Researcher: Which surface of the target, the bacterial copper protein azurin, does this 89-residue minibinder cover?

Target: MRYIISALLGSMLFVANAAQANECELSIDGNDNMRFDTKEMSVPASCDEVTVTLHHTGKLDKKVMGHNWVLSEAGDMQSVVQQGMSAGMDNNYVPDSDAVIAATDVIGGGEETSVTFSTEGMSADTDYKFFCTFPGHSAIMQGSFAIKE

Starting binder: SMEEALAGKSEPEQYEILLDIAKGSIELLGLQMAITAAILRDNPGMDPEFRRAYEAALRYIDRHRREWVRRYKRLQVEHRAAKARAAAQ

This is the structural model for those sequences.
């Protein structure tokens, strides 16, 4: 009865969206060993929006072991990483680029952050990557994101 | 944004900002190399797959750090030229 509760004159299907919201919500951990806890993430094609929550399970400060979660097409990852370094910490190491589909803030140990993004324009036939743009981290902290039909 | 950070700055001041960014990037990548090396040193029994990944990461981070060092040196040259142009006005 709750999520995607349409306010449109209270007319429509409130209940089904709560169940779909759970499969459209993902979580991922980053730690003090410069690693994500998974190399693969996916959502069903029925998700119109996706929420990803990043937890930093370490203890180190974000200035030395910061993590974020950034999504792009696979072919764009290296450009986003390189431009992100120039963007600096004040911009969460994320460039102002159309190549960035979604990005969280940079967080430190014990913190969490999330991003919600539309899947409009994404497809099951496209290769996506998620990665950390904190300088140096994408060498290890990267994985595949998929839309599954 | 970079555009916002540079807005209203003279050409020499714009290069000073870019130099500070490059210096910070060099220092931060050096720190990440030291951290990666410490992980390798402190975990001598780690899974070989993880050891290979950290060793590759050291090389990757070092390559990017060297690219920033080269960029820093180029920015120093451009900064000196910009200061010379400003002084000639």
């Amino acid at each position: 009865m709750r999520y995607i509760i349409s306010a449109l004159l209270g007319s429509m299907l409130f209940v089904a969206n709560a169940a779909q919201a759970n499969e459209c919500e993902l979580s991922i951990d980053g730690n003090d060993n410069m690693r994500f806890d998974t190399k693969e993430m996916s959502v069903p094609a029925s998700c119109d929006e996706v929420t990803v929550t990043l937890h930093h399970t370490g203890k180190l400060d974000k200035k030395v072991m910061g993590h974020n979660w950034v999504l792009s097409e696979a072919g764009d990852m290296q450009s986003v990483v390189q431009q992100g370094m120039s963007a600096g910490m004040d911009n969460n190491y994320v460039p102002d680029s159309d190549a960035v589909i979604a990005a969280t803030d940079v967080i430190g140990g014990g913190e969490e952050t999330s991003v919600t993004f539309s899947t409009e324009g994404m497809s099951a036939d496209t290769d996506y990557k998620f990665f950390c743009t904190f300088p140096g981290h994408s060498a290890i902290m990267q994985g595949s994101f998929a839309i599954k039909e | 944004s970079m555009e916002e950070a540079l807005a209203g700055k003279s050409e020499p001041e714009q290069y000073e900002i870019l130099l500070d960014i490059a210096k910070g990037s060099i220092e931060l990548l050096g720190l990440q190399m030291a951290i990666t090396a410490a992980i390798l040193r402190d975990n001598p029994g780690m899974d070989p797959e993880f050891r290979r990944a950290y060793e590759a990461a050291l090389r990757y981070i070092d390559r990017h750090r060297r690219e920033w060092v080269r960029r820093y040196k180029r920015l120093q040259v451009e900064h000196r030229a910009a200061k010379a142009r400003a002084a000639a006005q």

Modeller: Binder helices 2 and 3 cover azurin's loops around Asn33 to Arg35 and Phe134 to Ile140, along with Val64, Met65 and the helix bearing Met85. Every structure and change in binding here is computed from modelled interfaces, not measured.

Researcher: Binder Trp68, in helix 3, rests on target Met85. Should Trp68→Leu go into affinity maturation?

Modeller: No, it is predicted to undermine binding. No reliable pose emerges, perhaps because leucine cannot cover the methionine as the broad indole does. The starting design remains the current lead.

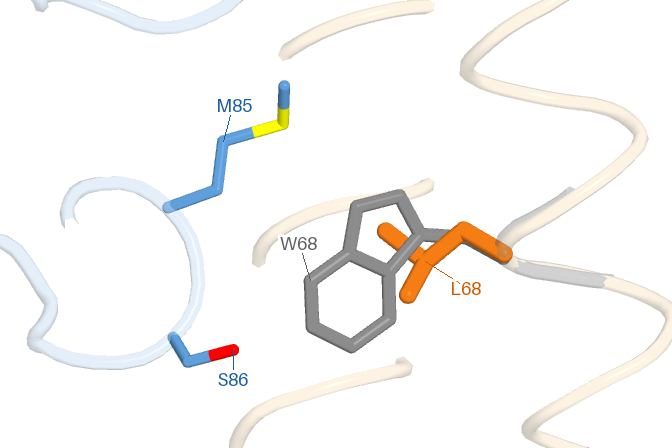
Trp68→Leu overlaid on the earlier pose near target Met85 and Ser86, with the old side chain gray, the new orange and target residues blue. Only one of the repeated predictions is pictured each time, with dashes for its possible hydrogen bonds; the text goes by what most predictions agree on, which may be fewer bonds.

Researcher: Binder Ser25, in helix 2, only grazes target Met85. Does Ser25→Ile make the binder stickier?

Modeller: Yes, far stickier in the prediction, and this becomes the current lead. Isoleucine nestles against Met85, probably giving it a better nonpolar partner. Binder His64 also gains a hydrogen bond to target Gln82, while binder Leu29 leaves Met85.

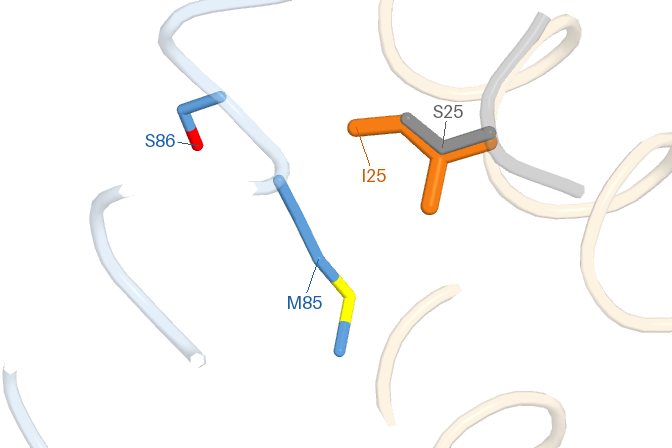
Ser25→Ile beside target Met85 and Ser86.

Researcher: In helix 2, Leu29 touches target Pro135 and Leu31 touches target Val64. Will Leu29→Tyr with Leu31→Val bind worse?

Modeller: Yes, far worse by prediction, with no dependable placement. Tyrosine may crowd the proline, or valine may fall short; the pair cannot tell us which.

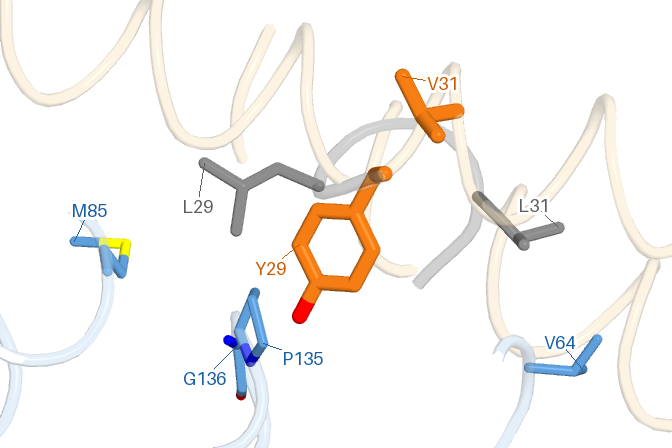
Leu29→Tyr and Leu31→Val with target Val64, Met85 and Pro135.

Researcher: Tyr60, in helix 3, lies against target Ala139. Is the Tyr60→Asp variant a stronger binder than the current lead?

Modeller: No, it is predicted to be much weaker, and its pose is uncertain. A short, charged side chain probably cannot replace the ring's packing.

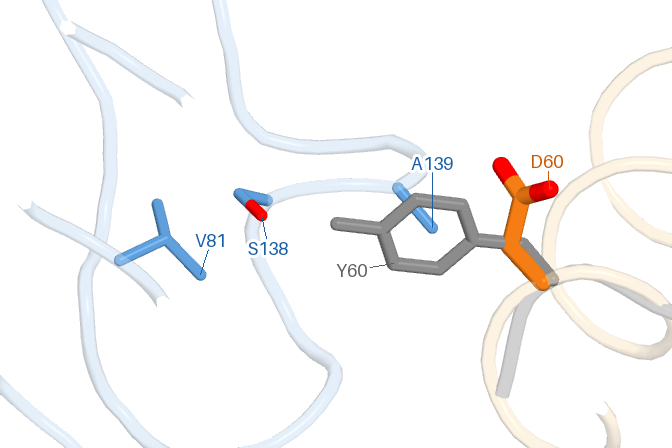
Tyr60→Asp overlaid on the earlier pose near target Val81, Ser138 and Ala139.

Researcher: Ile39, in helix 2, contacts target Asn33. Does Ile39→Arg weaken or strengthen the grip?

Modeller: It weakens the modelled grip. Arginine keeps that contact and hydrogen-bonds to target Asn33 and the Asp32 backbone, but binder Tyr54 loses its packing against target Arg35. The new bonds may not repay that loss and the cost of ordering a flexible side chain.

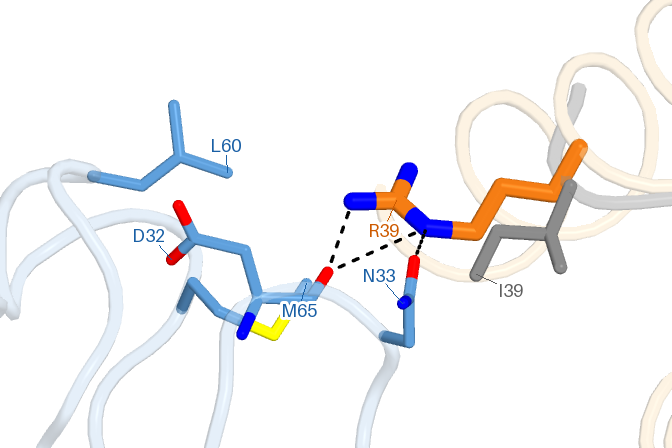
Ile39→Arg beside target Asp32 and Asn33.

Researcher: Binder Ile25 sits on target Met85. Does Ile25→Glu leave affinity intact?

Modeller: No, predicted affinity drops sharply, leaving no trustworthy pose. A carboxylate is probably costly to bury against methionine.

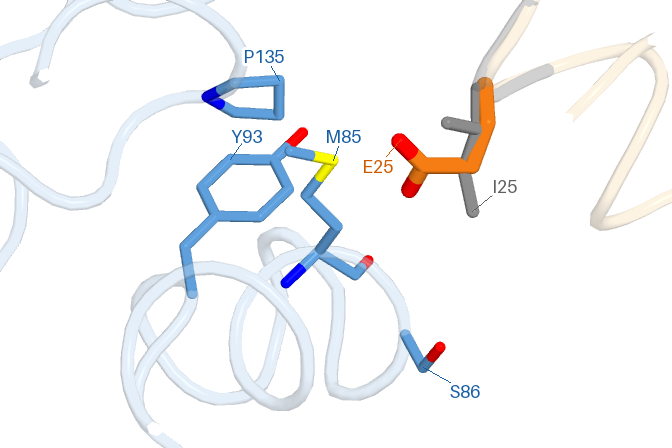
Ile25→Glu overlaid on the earlier pose near target Met85, Tyr93 and Pro135.

Researcher: Ile61, in helix 3, presses on target Gly136. Should Ile61→Gln be carried forward?

Modeller: Not into this lead; it is predicted to undermine binding severely. The complex is too uncertain for contacts to explain why.

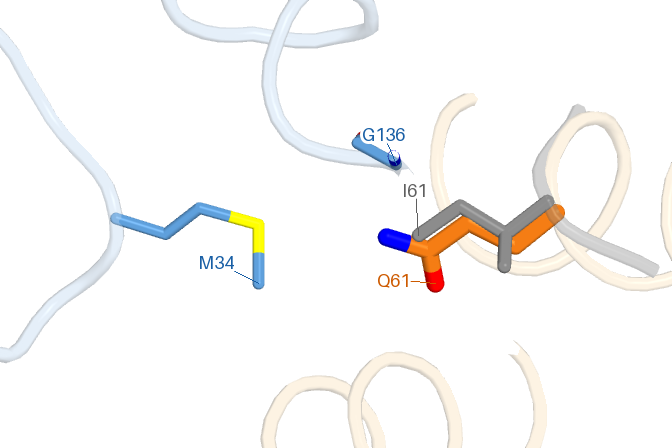
Ile61→Gln overlaid on the earlier pose near target Met34 and Gly136.

Researcher: Ile35, in helix 2, meets target Met65, while Ala53, in helix 3, skims target Ile140. Do Ile35→Tyr and Ala53→Tyr make the binder stickier?

Modeller: No, far less sticky in the model, with no settled arrangement. Either ring might overcrowd the interface, but neither mutation can be blamed alone.

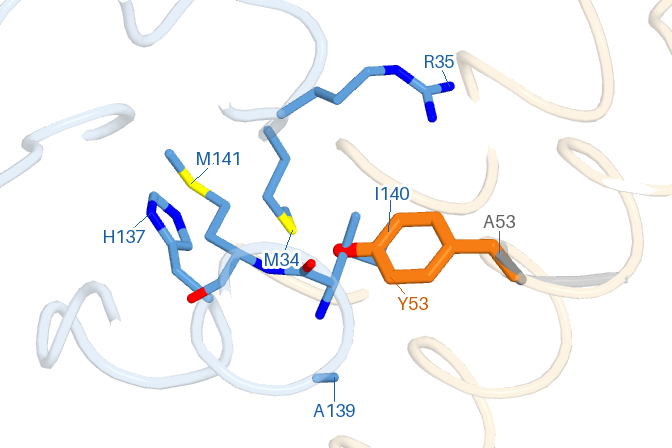
Ala53→Tyr overlaid on the earlier pose near target Arg35, Ala139 and Ile140.

Researcher: At that same contact with target Met65, will Ile35→Met bind worse?

Modeller: Yes, it is expected to bind far worse, and cannot be placed reliably. Methionine is also nonpolar, so isoleucine's compact, branched shape may be what matters.

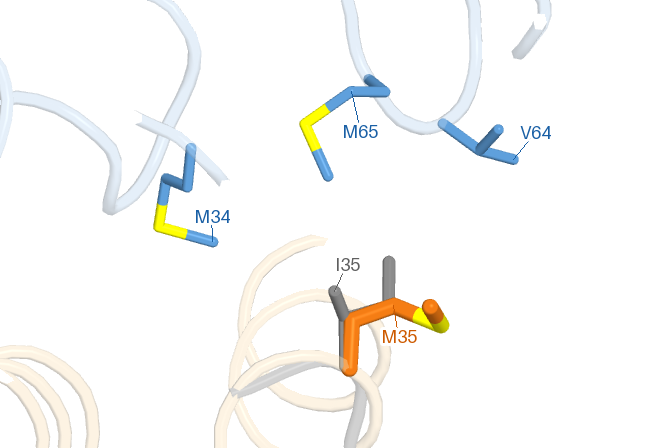
Ile35→Met overlaid on the earlier pose near target Met34, Val64 and Met65.

Researcher: Gln32, in helix 2, hydrogen-bonds to the target's Val64 backbone and His137, and touches its Phe134 and His137. Is the Gln32→Leu variant stronger than the current lead?

Modeller: No, computed binding is much weaker, without a credible pose. Leucine's side chain can make neither hydrogen bond, probably leaving those target groups unsatisfied.

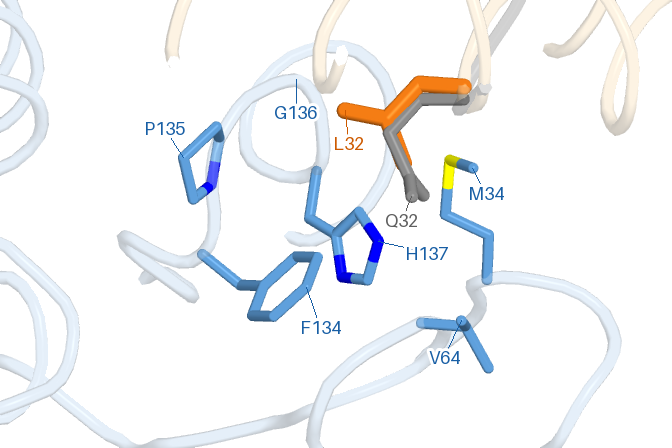
Gln32→Leu overlaid on the earlier pose near target Val64, Phe134 and His137.

Researcher: Binder Ala53 hardly reaches target Ile140. Does Ala53→Asp weaken or strengthen the grip?

Modeller: It greatly strengthens the predicted grip and joins Ile25 in the current lead. Aspartate forms a salt bridge with target Arg35 and packs against Ile140. The charge pairing likely outweighs the loss of binder His64's bond to target Gln82.

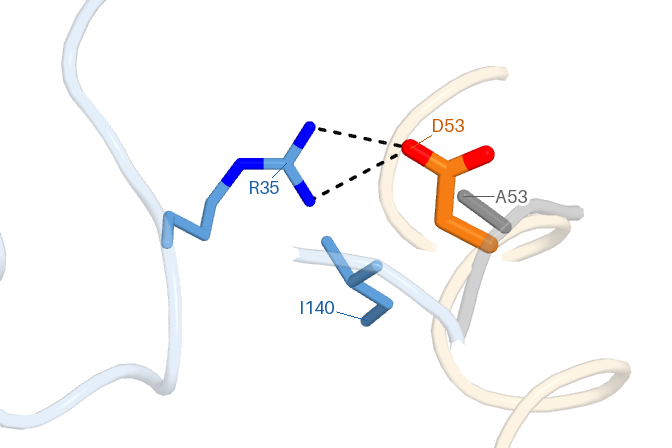
Ala53→Asp beside target Arg35 and Ile140.

Researcher: Binder Tyr60 now hydrogen-bonds to target Ser138 besides touching Ala139. Does Tyr60→Asp leave this lead's affinity intact?

Modeller: No, predicted affinity again falls steeply, and the pose is unresolved. Aspartate seems a poor substitute for the ring in either background.

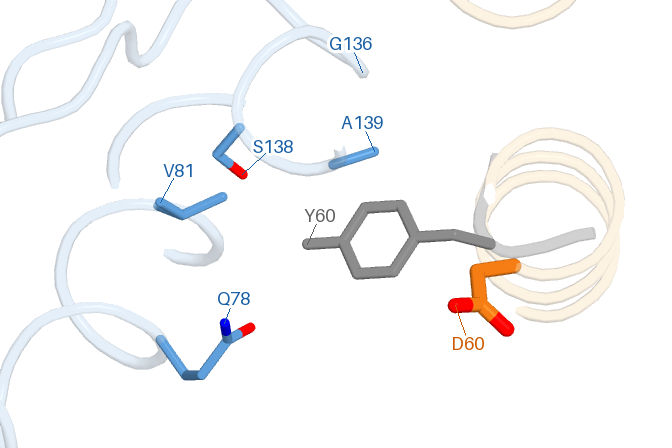
Tyr60→Asp overlaid on the earlier pose near target Gln78, Ser138 and Ala139.

Researcher: Ile21, in helix 2, brushes target Ser86, and binder Ile61 still lies on target Gly136. Should Ile21→His with Ile61→Gln go into affinity maturation?

Modeller: Yes, the pair is predicted to boost binding, and both enter the current lead. His21 hydrogen-bonds to the target's Met85 backbone, and Gln61 to its Gly136 backbone while keeping the packing. Binder Tyr60 and His64 gain contacts with target Gly136 and Met85 respectively, and binder Arg71 bonds to target Ser86, though binder Gln32 leaves target Phe134.

The added hydrogen bonds may explain the gain. Yet Ile61→Gln alone fares far worse in the lead lacking His21 and Asp53, so context may matter, and neither mutation earns separate credit.

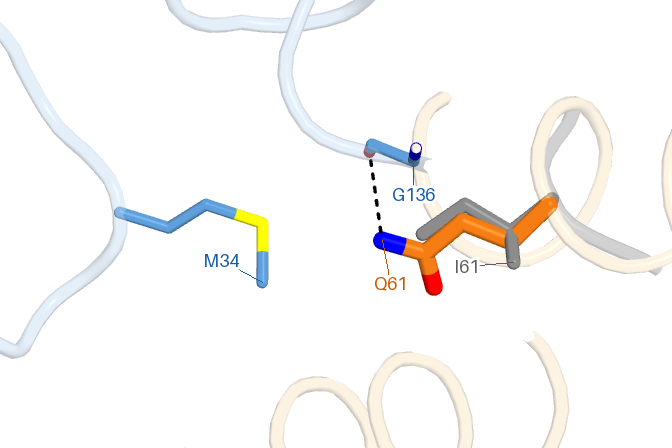
Ile61→Gln beside target Met34 and Gly136.

Researcher: Binder Leu29 touches target Pro135, and binder Gln32 bonds to target Val64 and His137. Will Leu29→Pro with Gln32→Leu bind worse?

Modeller: Yes, far worse in the prediction, with no convincing placement. Proline may distort helix 2, but Gln32→Leu is harmful alone in an earlier lead, so proline's share is unknown.

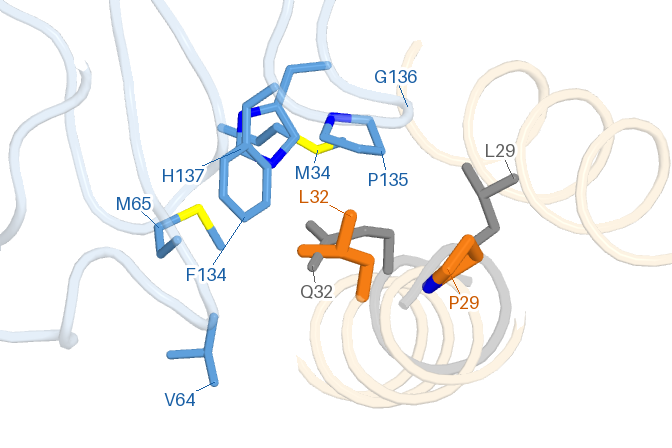
Leu29→Pro and Gln32→Leu with target Val64, Pro135 and His137.

Researcher: Leu28, in helix 2, fits against target Phe134 and Pro135. Is the Leu28→Trp variant a stronger binder?

Modeller: No, it is modelled as far weaker. Tryptophan trades those contacts for target Lys63, suggesting it is too large for leucine's place. Binder Gln32 regains target Phe134, but binder Arg71 loses its bond to target Ser86.

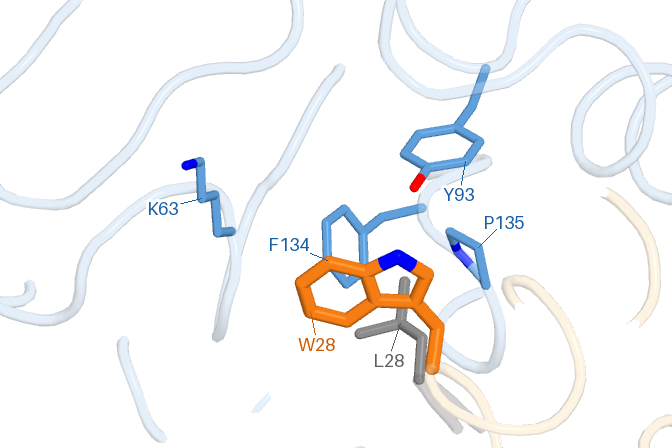
Leu28→Trp with target Lys63, Phe134 and Pro135.

Researcher: Phe50, in helix 3, leans on target Arg35. Does Phe50→Ile weaken or strengthen the grip?

Modeller: Neither; the predicted grip is essentially unchanged, and Phe50 stays. Isoleucine scarcely reaches Arg35, and binder Asp53 and Tyr60 lose their packing against target Ile140 and Gly136 respectively. These contacts apparently contribute little here.

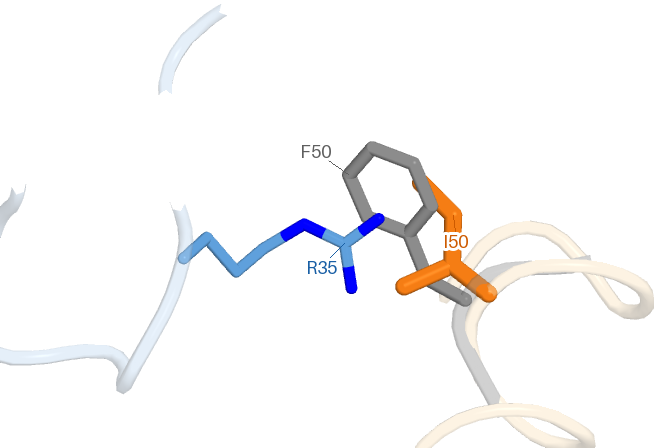
Phe50→Ile beside target Arg35.

Researcher: Binder Ile25 still rests on target Met85. Does Ile25→Phe leave affinity intact?

Modeller: No, computed affinity drops. The ring reaches target Tyr93 and Pro135 as well as Met85, but binder His21 loses its bond to Met85, and binder Trp68 and Arg71 lose their hold on target Ser86. The extra bulk may push these neighbours away from azurin.

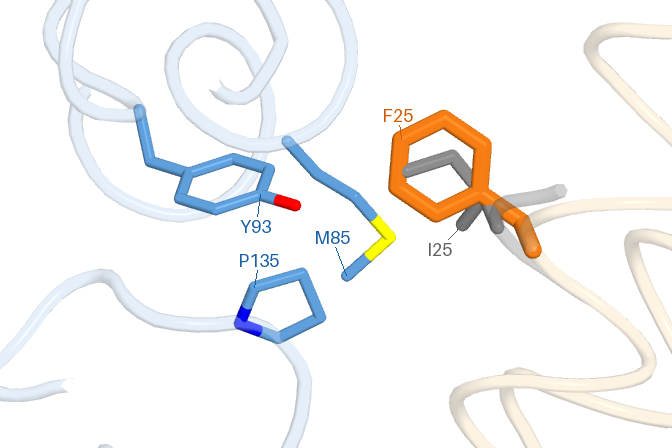
Ile25→Phe with target Met85, Tyr93 and Pro135.

Researcher: Which variant ranks best overall?

Modeller: The one carrying Ile21→His, Ser25→Ile, Ala53→Asp and Ile61→Gln. It is predicted to bind far better than the start, with a confidently modelled interface.

Final binder: SMEEALAGKSEPEQYEILLDHAKGIIELLGLQMAITAAILRDNPGMDPEFRRDYEAALRYQDRHRREWVRRYKRLQVEHRAAKARAAAQ

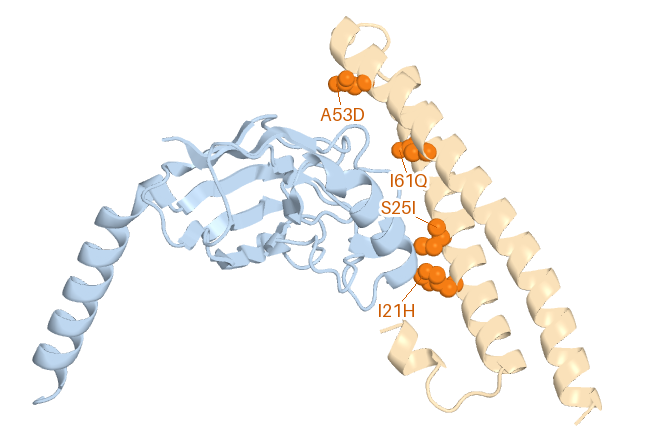
The final complex, with azurin pale blue, the binder pale orange and side chains that differ from the start as orange spheres.

Researcher: What does this target want from a binder?

Modeller: The predictions favor closely fitting aliphatic side chains on helix 2: Ile25 on target Met85, Leu28 on target Phe134 and Pro135, and Ile35 on target Met65. On helix 3 they favor aromatic ones, Tyr60 over target Ala139 and Trp68 over target Met85, while position 50 tolerates isoleucine.

They also favor polar groups with specific partners: Gln32 bridging the target's Val64 backbone and His137, Asp53 pairing with target Arg35, and His21 and Gln61, taken together, bonding to the target backbone.

They disfavor acidic residues at binder positions 25 and 60, rings at 25 and 28, leucine at 32 and 68, methionine at 35 and arginine at 39. Extra contacts at one position seem a poor bargain when its neighbours lose their fit.